Interviewer: A phenylalanine on a helix lies at the heart of this site on a Pseudomonas response regulator, and the binder is a nanobody.

The target sequence is: MHTGSGRILIVSKNPSTLFAYARTLNHLGYFLLCLCNNVSEVVDALEAGKHFEYLVYDAFDLPNDAENLKLFTRYRAILSVVAIADVNSQQRQNLILWAKAHDIPLRGVLQTPLRPLELYALIGCGRNGSLLNLPLGA

The starting nanobody is: EVQLVESGGGLVQPGRSLTLSCAASGSDSSRSLDGWYRQAPGKQRELVAAIWKTSTFYADSVKGRFTISRDNAKNSIYLQMNSLRPEDTALYYCARSAGDSDFRLYWGQGTQVTVSS

Structure prediction before any mutation:
Amino acid sequence: MHTGSGRILIVSKNPSTLFAYARTLNHLGYFLLCLCNNVSEVVDALEAGKHFEYLVYDAFDLPNDAENLKLFTRYRAILSVVAIADVNSQQRQNLILWAKAHDIPLRGVLQTPLRPLELYALIGCGRNGSLLNLPLGA
Amino acid sequence: EVQLVESGGGLVQPGRSLTLSCAASGSDSSRSLDGWYRQAPGKQRELVAAIWKTSTFYADSVKGRFTISRDNAKNSIYLQMNSLRPEDTALYYCARSAGDSDFRLYWGQGTQVTVSS
């Protein structure tokens, strides 16, 4: 069963982060959310045949999460990945290169703590992602 | 659809306890992300405590004093507030993100807690 574009899968071990992301996405007009607390729940959602425009992967750590992300993308049910990570510029570049090498559809890497305007720039309406077009005070 | 009704607020002295209740309807609590927010005058609304399945979160300012719990049979969320301080004075909101295919964040109308001599 295909549920259409706009559905967003969010994985985080921290309930406060799930609330914050859900609140941000609701403000951006996204209500078709699948909230997951762990890898097993992500797999369950993918095995149920659901499709997602975005996977938002909280606290992504390349050494520990690389195989999980590769697994998720093998289902061919995720159009784009947004990684939320605490990385320096070298680590960010390594993650981008790693994603390209493994055909991960990485749309971007956002720094913790999550800022709503940065998330909007990556997943906003029209998918152009330009920060120069974001409304002030949003 | 989803409705949340808070109760249990009031005026209490510092050091006392209070239990807030949130009666939910229109969604199944076993698959919901539930929490308590508070908003003091002139401040932003802040998350106080959250529960997702068995995982919990507490703001640093309330750790060890506040406990969130959930009764799935009654579809109710609770906040036990012990050792109350004047800075806990705020309007307290219950929040739920729930749904089978459309997870929206729902809010109650709030219940006032005032901690004062």
């Amino acid at each position: 069963m295909h549920t259409g574009s706009g559905r967003i899968l969010i994985v985080s071990k921290n309930p406060s982060t799930l609330f914050a992301y859900a609140r941000t996405l609701n403000h951006l007009g996204y209500f078709l959310l699948c909230l997951c607390n762990n890898v097993s729940e992500v797999v369950d959602a993918l095995e149920a045949g659901k499709h997602f425009e975005y996977l938002v992967y909280d606290a992504f750590d390349l050494p520990n999460d690389a195989e999980n992300l590769k697994l998720f993308t093998r289902y061919r049910a995720i159009l784009s990945v947004v990684a939320i990570a605490d990385v320096n510029s070298q680590q960010r570049q390594n993650l981008i290169l790693w994603a390209k090498a493994h055909d991960i559809p990485l749309r971007g890497v956002l720094q913790t703590p999550l800022r709503p305007l940065e998330l909007y720039a990556l997943i906003g309406c029209g998918r152009n992602g330009s920060l120069l077009n974001l409304p002030l005070g949003a | 659809e989803v409705q949340l009704v808070e109760s249990g607020g009031g005026l209490v002295q510092p050091g006392r306890s209070l239990t807030l209740s949130c009666a939910a309807s229109g969604s199944d609590s076993s698959r919901s992300l539930d929490g308590w927010y508070r908003q003091a005058p002139g401040k932003q609304r802040e998350l106080v405590a959250a529960i997702w399945k068995t995982s919990t979160f507490y703001a640093d300012s309330v750790k060890g004093r506040f406990t969130i719990s959930r009764d799935n049979a009654k579809n109710s969320i609770y906040l036990q507030m012990n050792s109350l301080r004047p800075e806990d004075t705020a309007l307290y909101y219950c929040a739920r993100s729930a749904g089978d295919s459309d997870f929206r964040l729902y809010w109650g109308q709030g219940t006032q807690v005032t901690v004062s001599s």

How do the two meet?

Designer: Every structure and effect on binding here is computed, not measured. Numbering runs sequentially along each chain, with no antibody scheme. That phenylalanine is the target's F19, surrounded by the binder's L33, Y37, L47, A50, A95 and L105. The binder's CDR2 loop reaches from the target's helical P15 across to L35, N37 and E41, while CDR3 hydrogen-bonds backbone to backbone with the target's F31.

Interviewer: What does D102I do in CDR3?

Designer: It gives a predicted loss. The aspartate rests against the target's L32, so a hydrophobic replacement might seem suitable, but the isoleucine variant cannot be placed reliably on the target. That leaves no new contacts to explain the result.

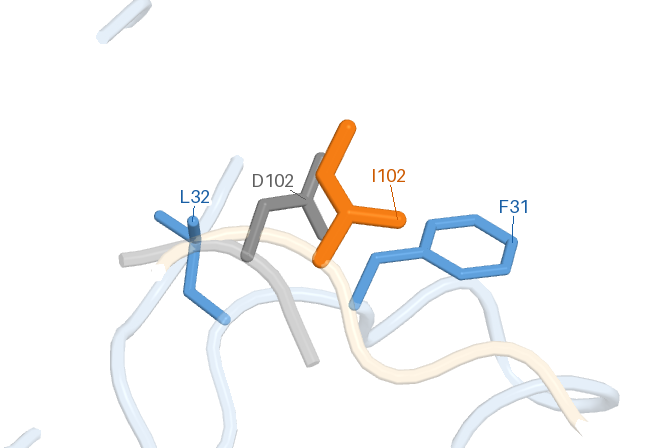
D102I beside target F31 and L32, with the old side chain gray, the new one orange and target residues blue. In every panel, a dashed line is a polar contact in that particular model; the text follows the consensus of the predictions, so the two can differ.

Interviewer: And L105Q, further along that loop?

Designer: Predicted binding is weaker than for the start. The leucine lies against the target's F19 and R23, and its backbone hydrogen-bonds to N26. With glutamine the binding arrangement becomes uncertain. A polar amide is probably a poor substitute for leucine beside an aromatic ring.

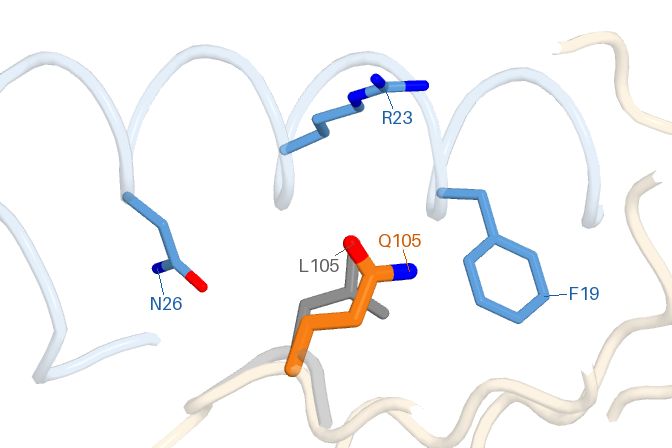
L105Q laid onto the earlier design's pose, with target F19, R23 and N26.

Interviewer: What about W52F in CDR2?

Designer: That is a predicted gain, and the variant becomes the current lead. Phenylalanine keeps tryptophan's contacts with the target's P15, L18, L35 and N37, and also reaches C36. The smaller ring may settle more neatly between helix and strand while still covering their hydrophobic side chains.

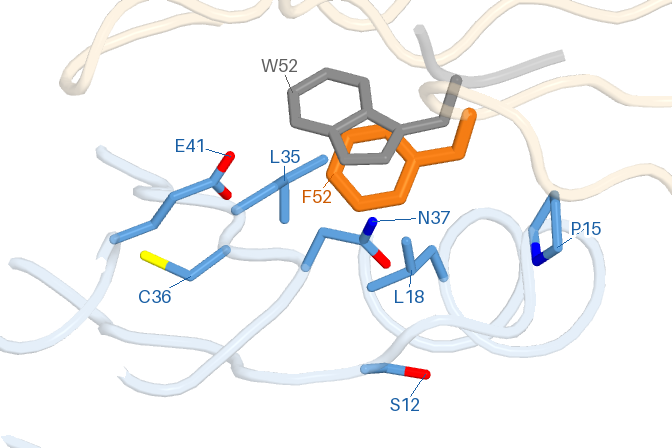
W52F among target P15, L18, L35, C36 and N37.

Interviewer: How does D102V fare on that background?

Designer: It is a better predicted binder, so the edit is carried forward with W52F. Before the edit, the aspartate touches the target's L32 and forms a salt bridge with R7. Valine gives those up to lie against the target's F31, and the binder's K53 gains close contact with the target's E41. A compact nonpolar group may suit that aromatic neighbor. Isoleucine's loss could reflect its extra bulk, but that variant still has the binder's W52, so the comparison is imperfect.

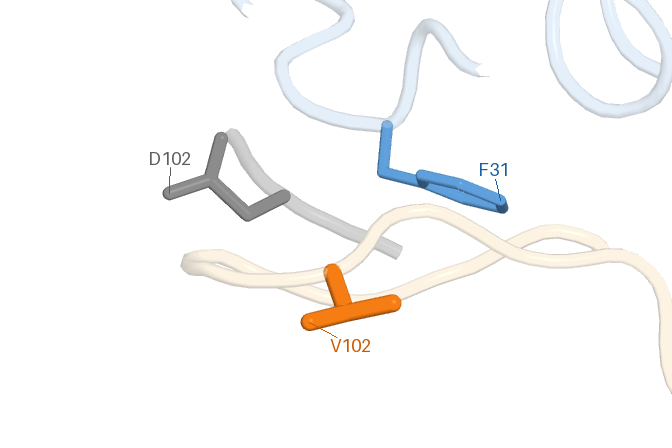
D102V beside target F31, with the old binder laid onto the new pose.

Interviewer: Back in CDR2, what happens with F52K?

Designer: Predicted binding weakens. Lysine retains the target's L18 and N37 and makes a salt bridge with E41, but lets go of P15, L35 and C36. The binder's L33 also loses the target's L35. The new charge pair apparently cannot repay the hydrophobic contact that the ring supplies.

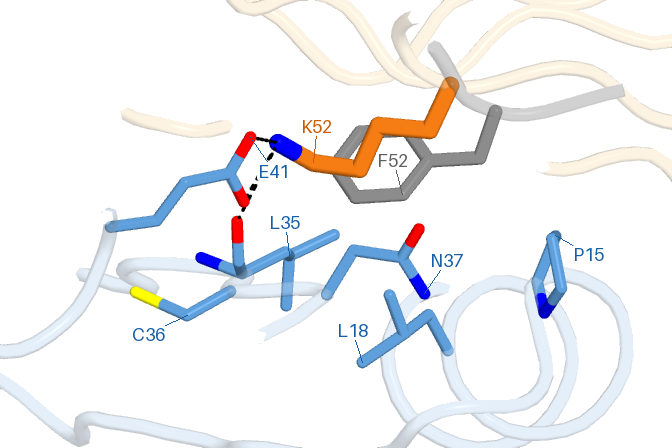
F52K with target P15, L18, L35, C36, N37 and E41.

Interviewer: And F52V/F103M, which edits CDR2 and CDR3 together?

Designer: The pair is a predicted loss. Valine at 52 reaches only the target's P15 and N37. Methionine at 103 preserves the phenylalanine's contacts with the target's L33 and L35, along with the backbone hydrogen bonds to N26 and F31. Elsewhere, the backbone of binder S101 gains a hydrogen bond to target R7, binder S55 loses its bond to target N37, and binder L33 parts from target L35. The shrinkage at 52 looks the likelier cause, though neither edit is seen alone.

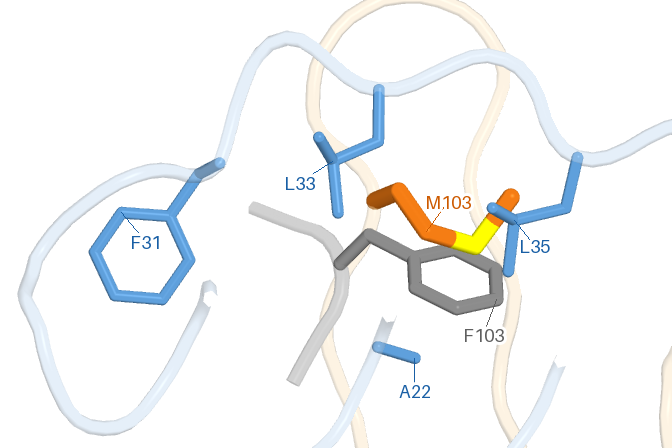
F103M with target A22, F31, L33 and L35.

Interviewer: What does K53R do in CDR2?

Designer: Predicted binding is essentially unchanged, and the current lead keeps lysine. Both side chains lie against the target's E41 and form a salt bridge with it. Arginine also touches the target's N37, to no evident benefit, which suggests that the shared positive charge is what counts.

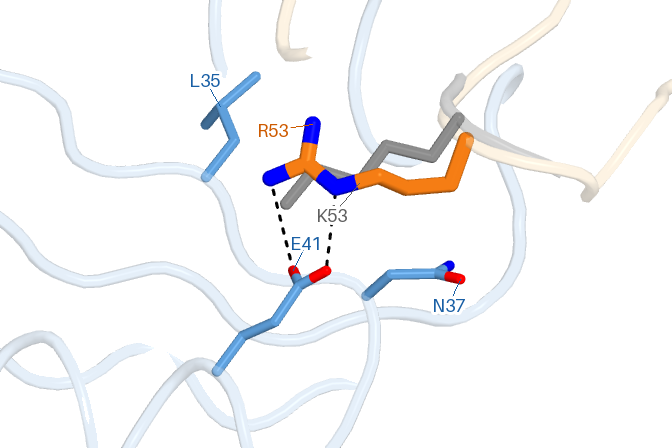
K53R near target L35, N37 and E41.

Interviewer: How about I51A, in the same loop?

Designer: It is a poorer predicted binder. Either residue only grazes the target's P15, so the contacts don't explain this. Isoleucine may support the loop from within the nanobody.

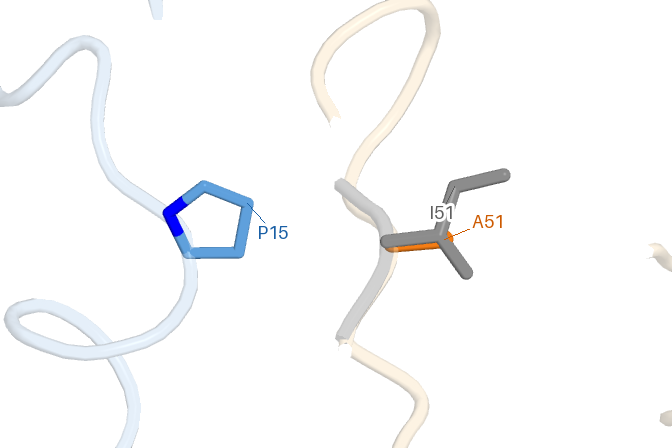
I51A near target P15.

Interviewer: And T54Y, also in CDR2?

Designer: That brings a predicted loss. Threonine brushes the target's N37, whereas tyrosine finds no consistent partner, and the binder's neighboring S55 loses a hydrogen bond to the backbone of the target's K13. The large ring may disturb the turn while offering nothing in exchange.

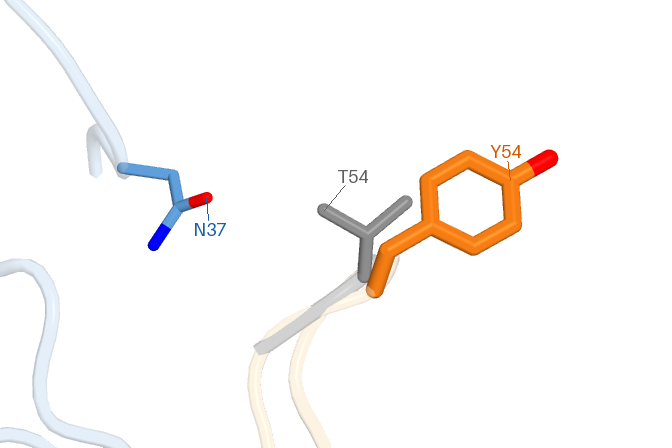
T54Y near target N37.

Interviewer: What comes of A50V, at the start of CDR2?

Designer: A large predicted loss. Alanine tucks against the target's P15 and F19, and with valine no dependable arrangement of the complex emerges. My inference is that this space holds a methyl group but has no room for a branched side chain.

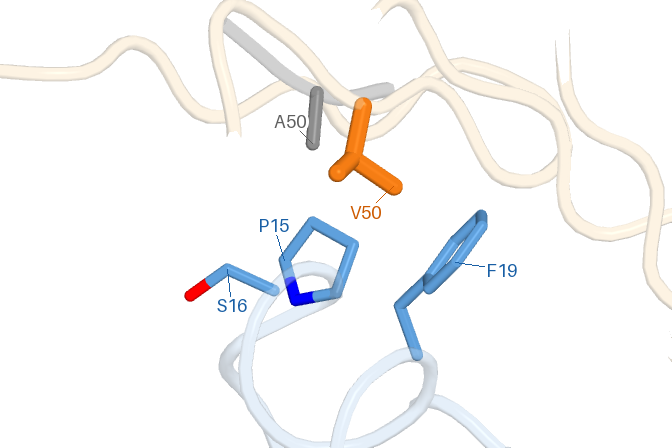
A50V with target P15, S16 and F19.

Interviewer: What about S97I/F103V, both in CDR3?

Designer: Predicted binding is stronger, and both edits join the current lead. Serine at 97 hardly reaches the target's F19 and A22, while isoleucine sits against both. Valine at 103 gives up the target's L35 but keeps its L33 and the hydrogen bonds to N26 and F31, which use the binder's backbone and so need no aromatic ring. Binder W107 also gains contact with target R23. In exchange, binder L33 loses target L35, binder A50 loses target P15, and binder S55 loses its bond to target K13. Fuller hydrophobic cover of the helix plausibly outweighs those losses, but the credit belongs to the pair.

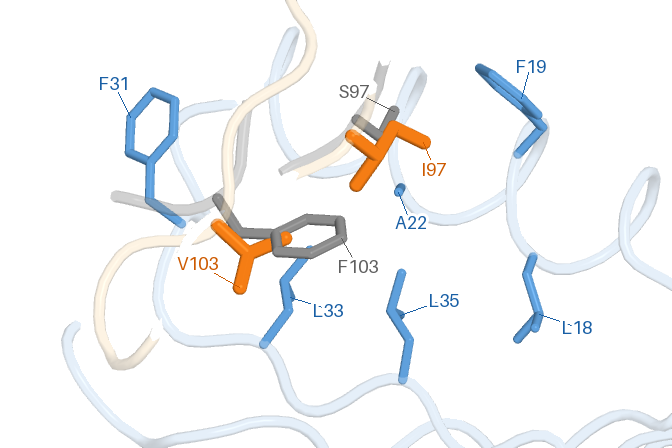
S97I/F103V with target L18, F19, A22, F31, L33 and L35.

Interviewer: How does G35I, in CDR1, compare?

Designer: It is a poorer predicted binder than the current lead. Isoleucine makes real contact with the target's F19, which glycine only skims, but the binder's L47 and A50 lose that ring. The target's P15 gains the binder's A50 and F57 while losing F52, and the binder's R45 comes close to the like-charged R23 of the target. The added bulk seems to shift an interface that is already filled.

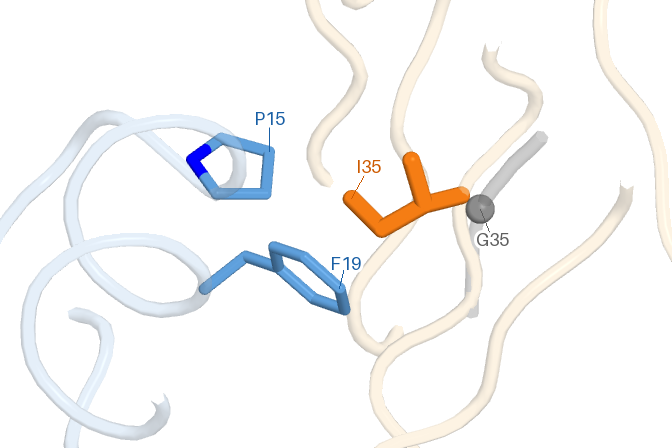
G35I with target P15 and F19.

Interviewer: And S55T in CDR2?

Designer: Predicted binding stays about level, so serine remains. Both residues touch the target's P15 and hydrogen-bond to N37, as their shared hydroxyl would suggest. The binder's F57 picks up the target's P15 without an apparent advantage.

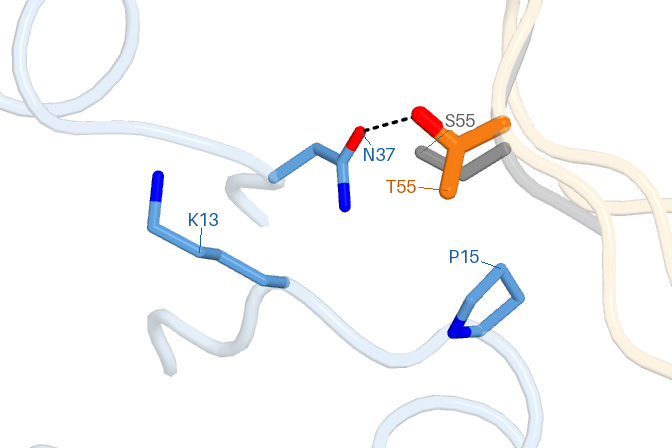
S55T with target K13, P15 and N37.

Interviewer: What does R104M do in CDR3?

Designer: The result is a predicted loss. Methionine lies against the target's F31 just as arginine does, and the binder's A50 even regains the target's P15, so the contacts leave this unexplained. Arginine's charge or flat end group might contribute.

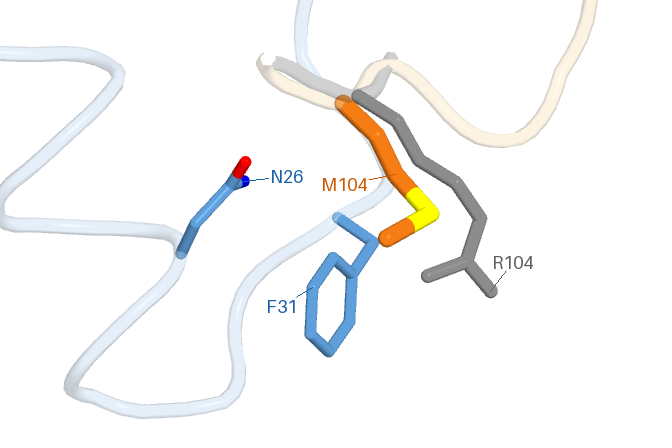
R104M beside target N26 and F31.

Interviewer: How about F52N/I97T, across CDR2 and CDR3?

Designer: Predicted binding is far weaker. Asparagine at 52 touches and hydrogen-bonds to the target's N37 but abandons P15, L18, L35 and C36. Threonine at 97 keeps the target's F19 and trades A22 for L35. Binder K53 loses target E41, salt bridge included, and binder S55 loses target P15. New links from binder T54 to target N38, a hydrogen bond, and from binder F57 to target P15 do not compensate. Making both positions polar probably strips cover from a hydrophobic surface, though each edit's share is unknown.

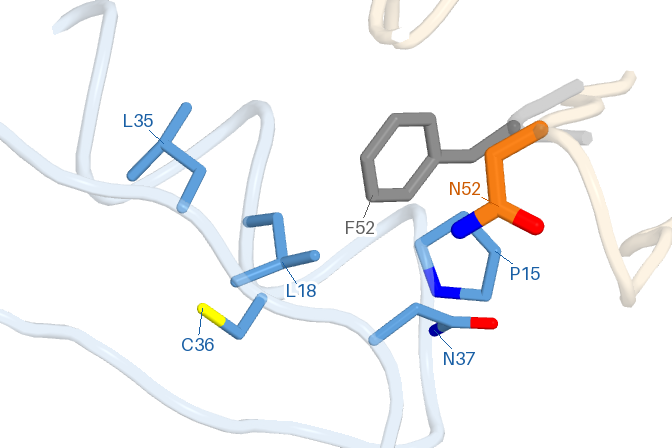
F52N with target P15, L18, L35, C36 and N37.

Interviewer: And R104V in CDR3?

Designer: It makes a poorer predicted binder. Arginine leans on the target's F31, while valine scarcely reaches F31 or N26. Lost reach may matter, but methionine keeps the contact and also loses, so something more particular to arginine seems to be involved.

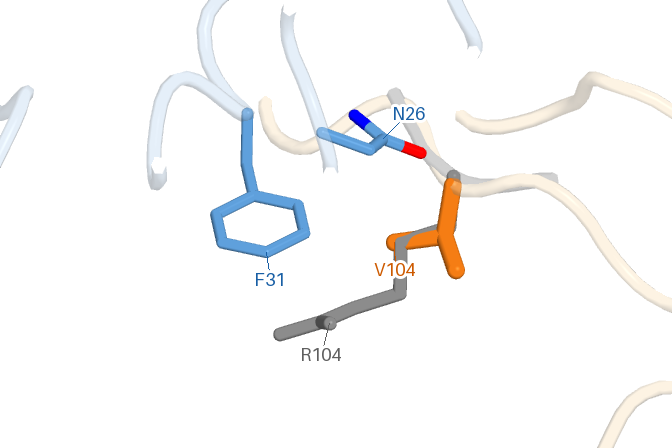
R104V beside target N26 and F31.

Interviewer: Which variant comes out best overall?

Designer: The one carrying W52F/S97I/D102V/F103V. It is a far better predicted binder than the start, and its interface is modelled with confidence.

Its sequence is: EVQLVESGGGLVQPGRSLTLSCAASGSDSSRSLDGWYRQAPGKQRELVAAIFKTSTFYADSVKGRFTISRDNAKNSIYLQMNSLRPEDTALYYCARIAGDSVVRLYWGQGTQVTVSS

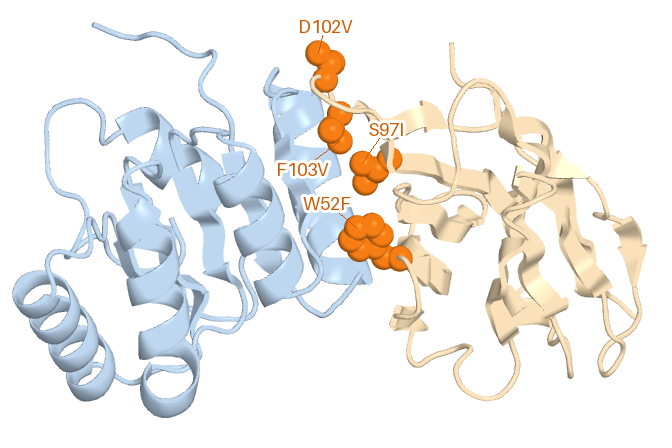
The whole final complex, with the target pale blue, the binder pale orange and side chains that differ from the start as orange spheres.

Interviewer: So what does this target want from a binder?

Designer: The predictions favor closely fitted hydrophobic cover around the target's F19, supplied by the binder's L33, Y37, L47, A50, A95, I97 and L105. Size matters there: binder positions 35 and 50 do better left as glycine and alanine, while 97 accepts isoleucine, at least when paired with valine at 103.

In the binder's CDR2, they favor phenylalanine at 52 to span the target's helix and strand, a positive charge at 53 for the target's E41, and a small hydroxyl residue at 55 for the target's N37. The binder's I51 and T54 are worth keeping despite their faint contacts. In CDR3, they favor valine at 102 and arginine at 104 against the target's F31, with the backbone hydrogen bonds from 103 and 105 intact.

They argue against polar or small replacements at binder position 52, glutamine at 105, and branched bulk at 35 or 50. A new salt bridge or hydrogen bond is a poor predicted trade here when it costs the hydrophobic fit.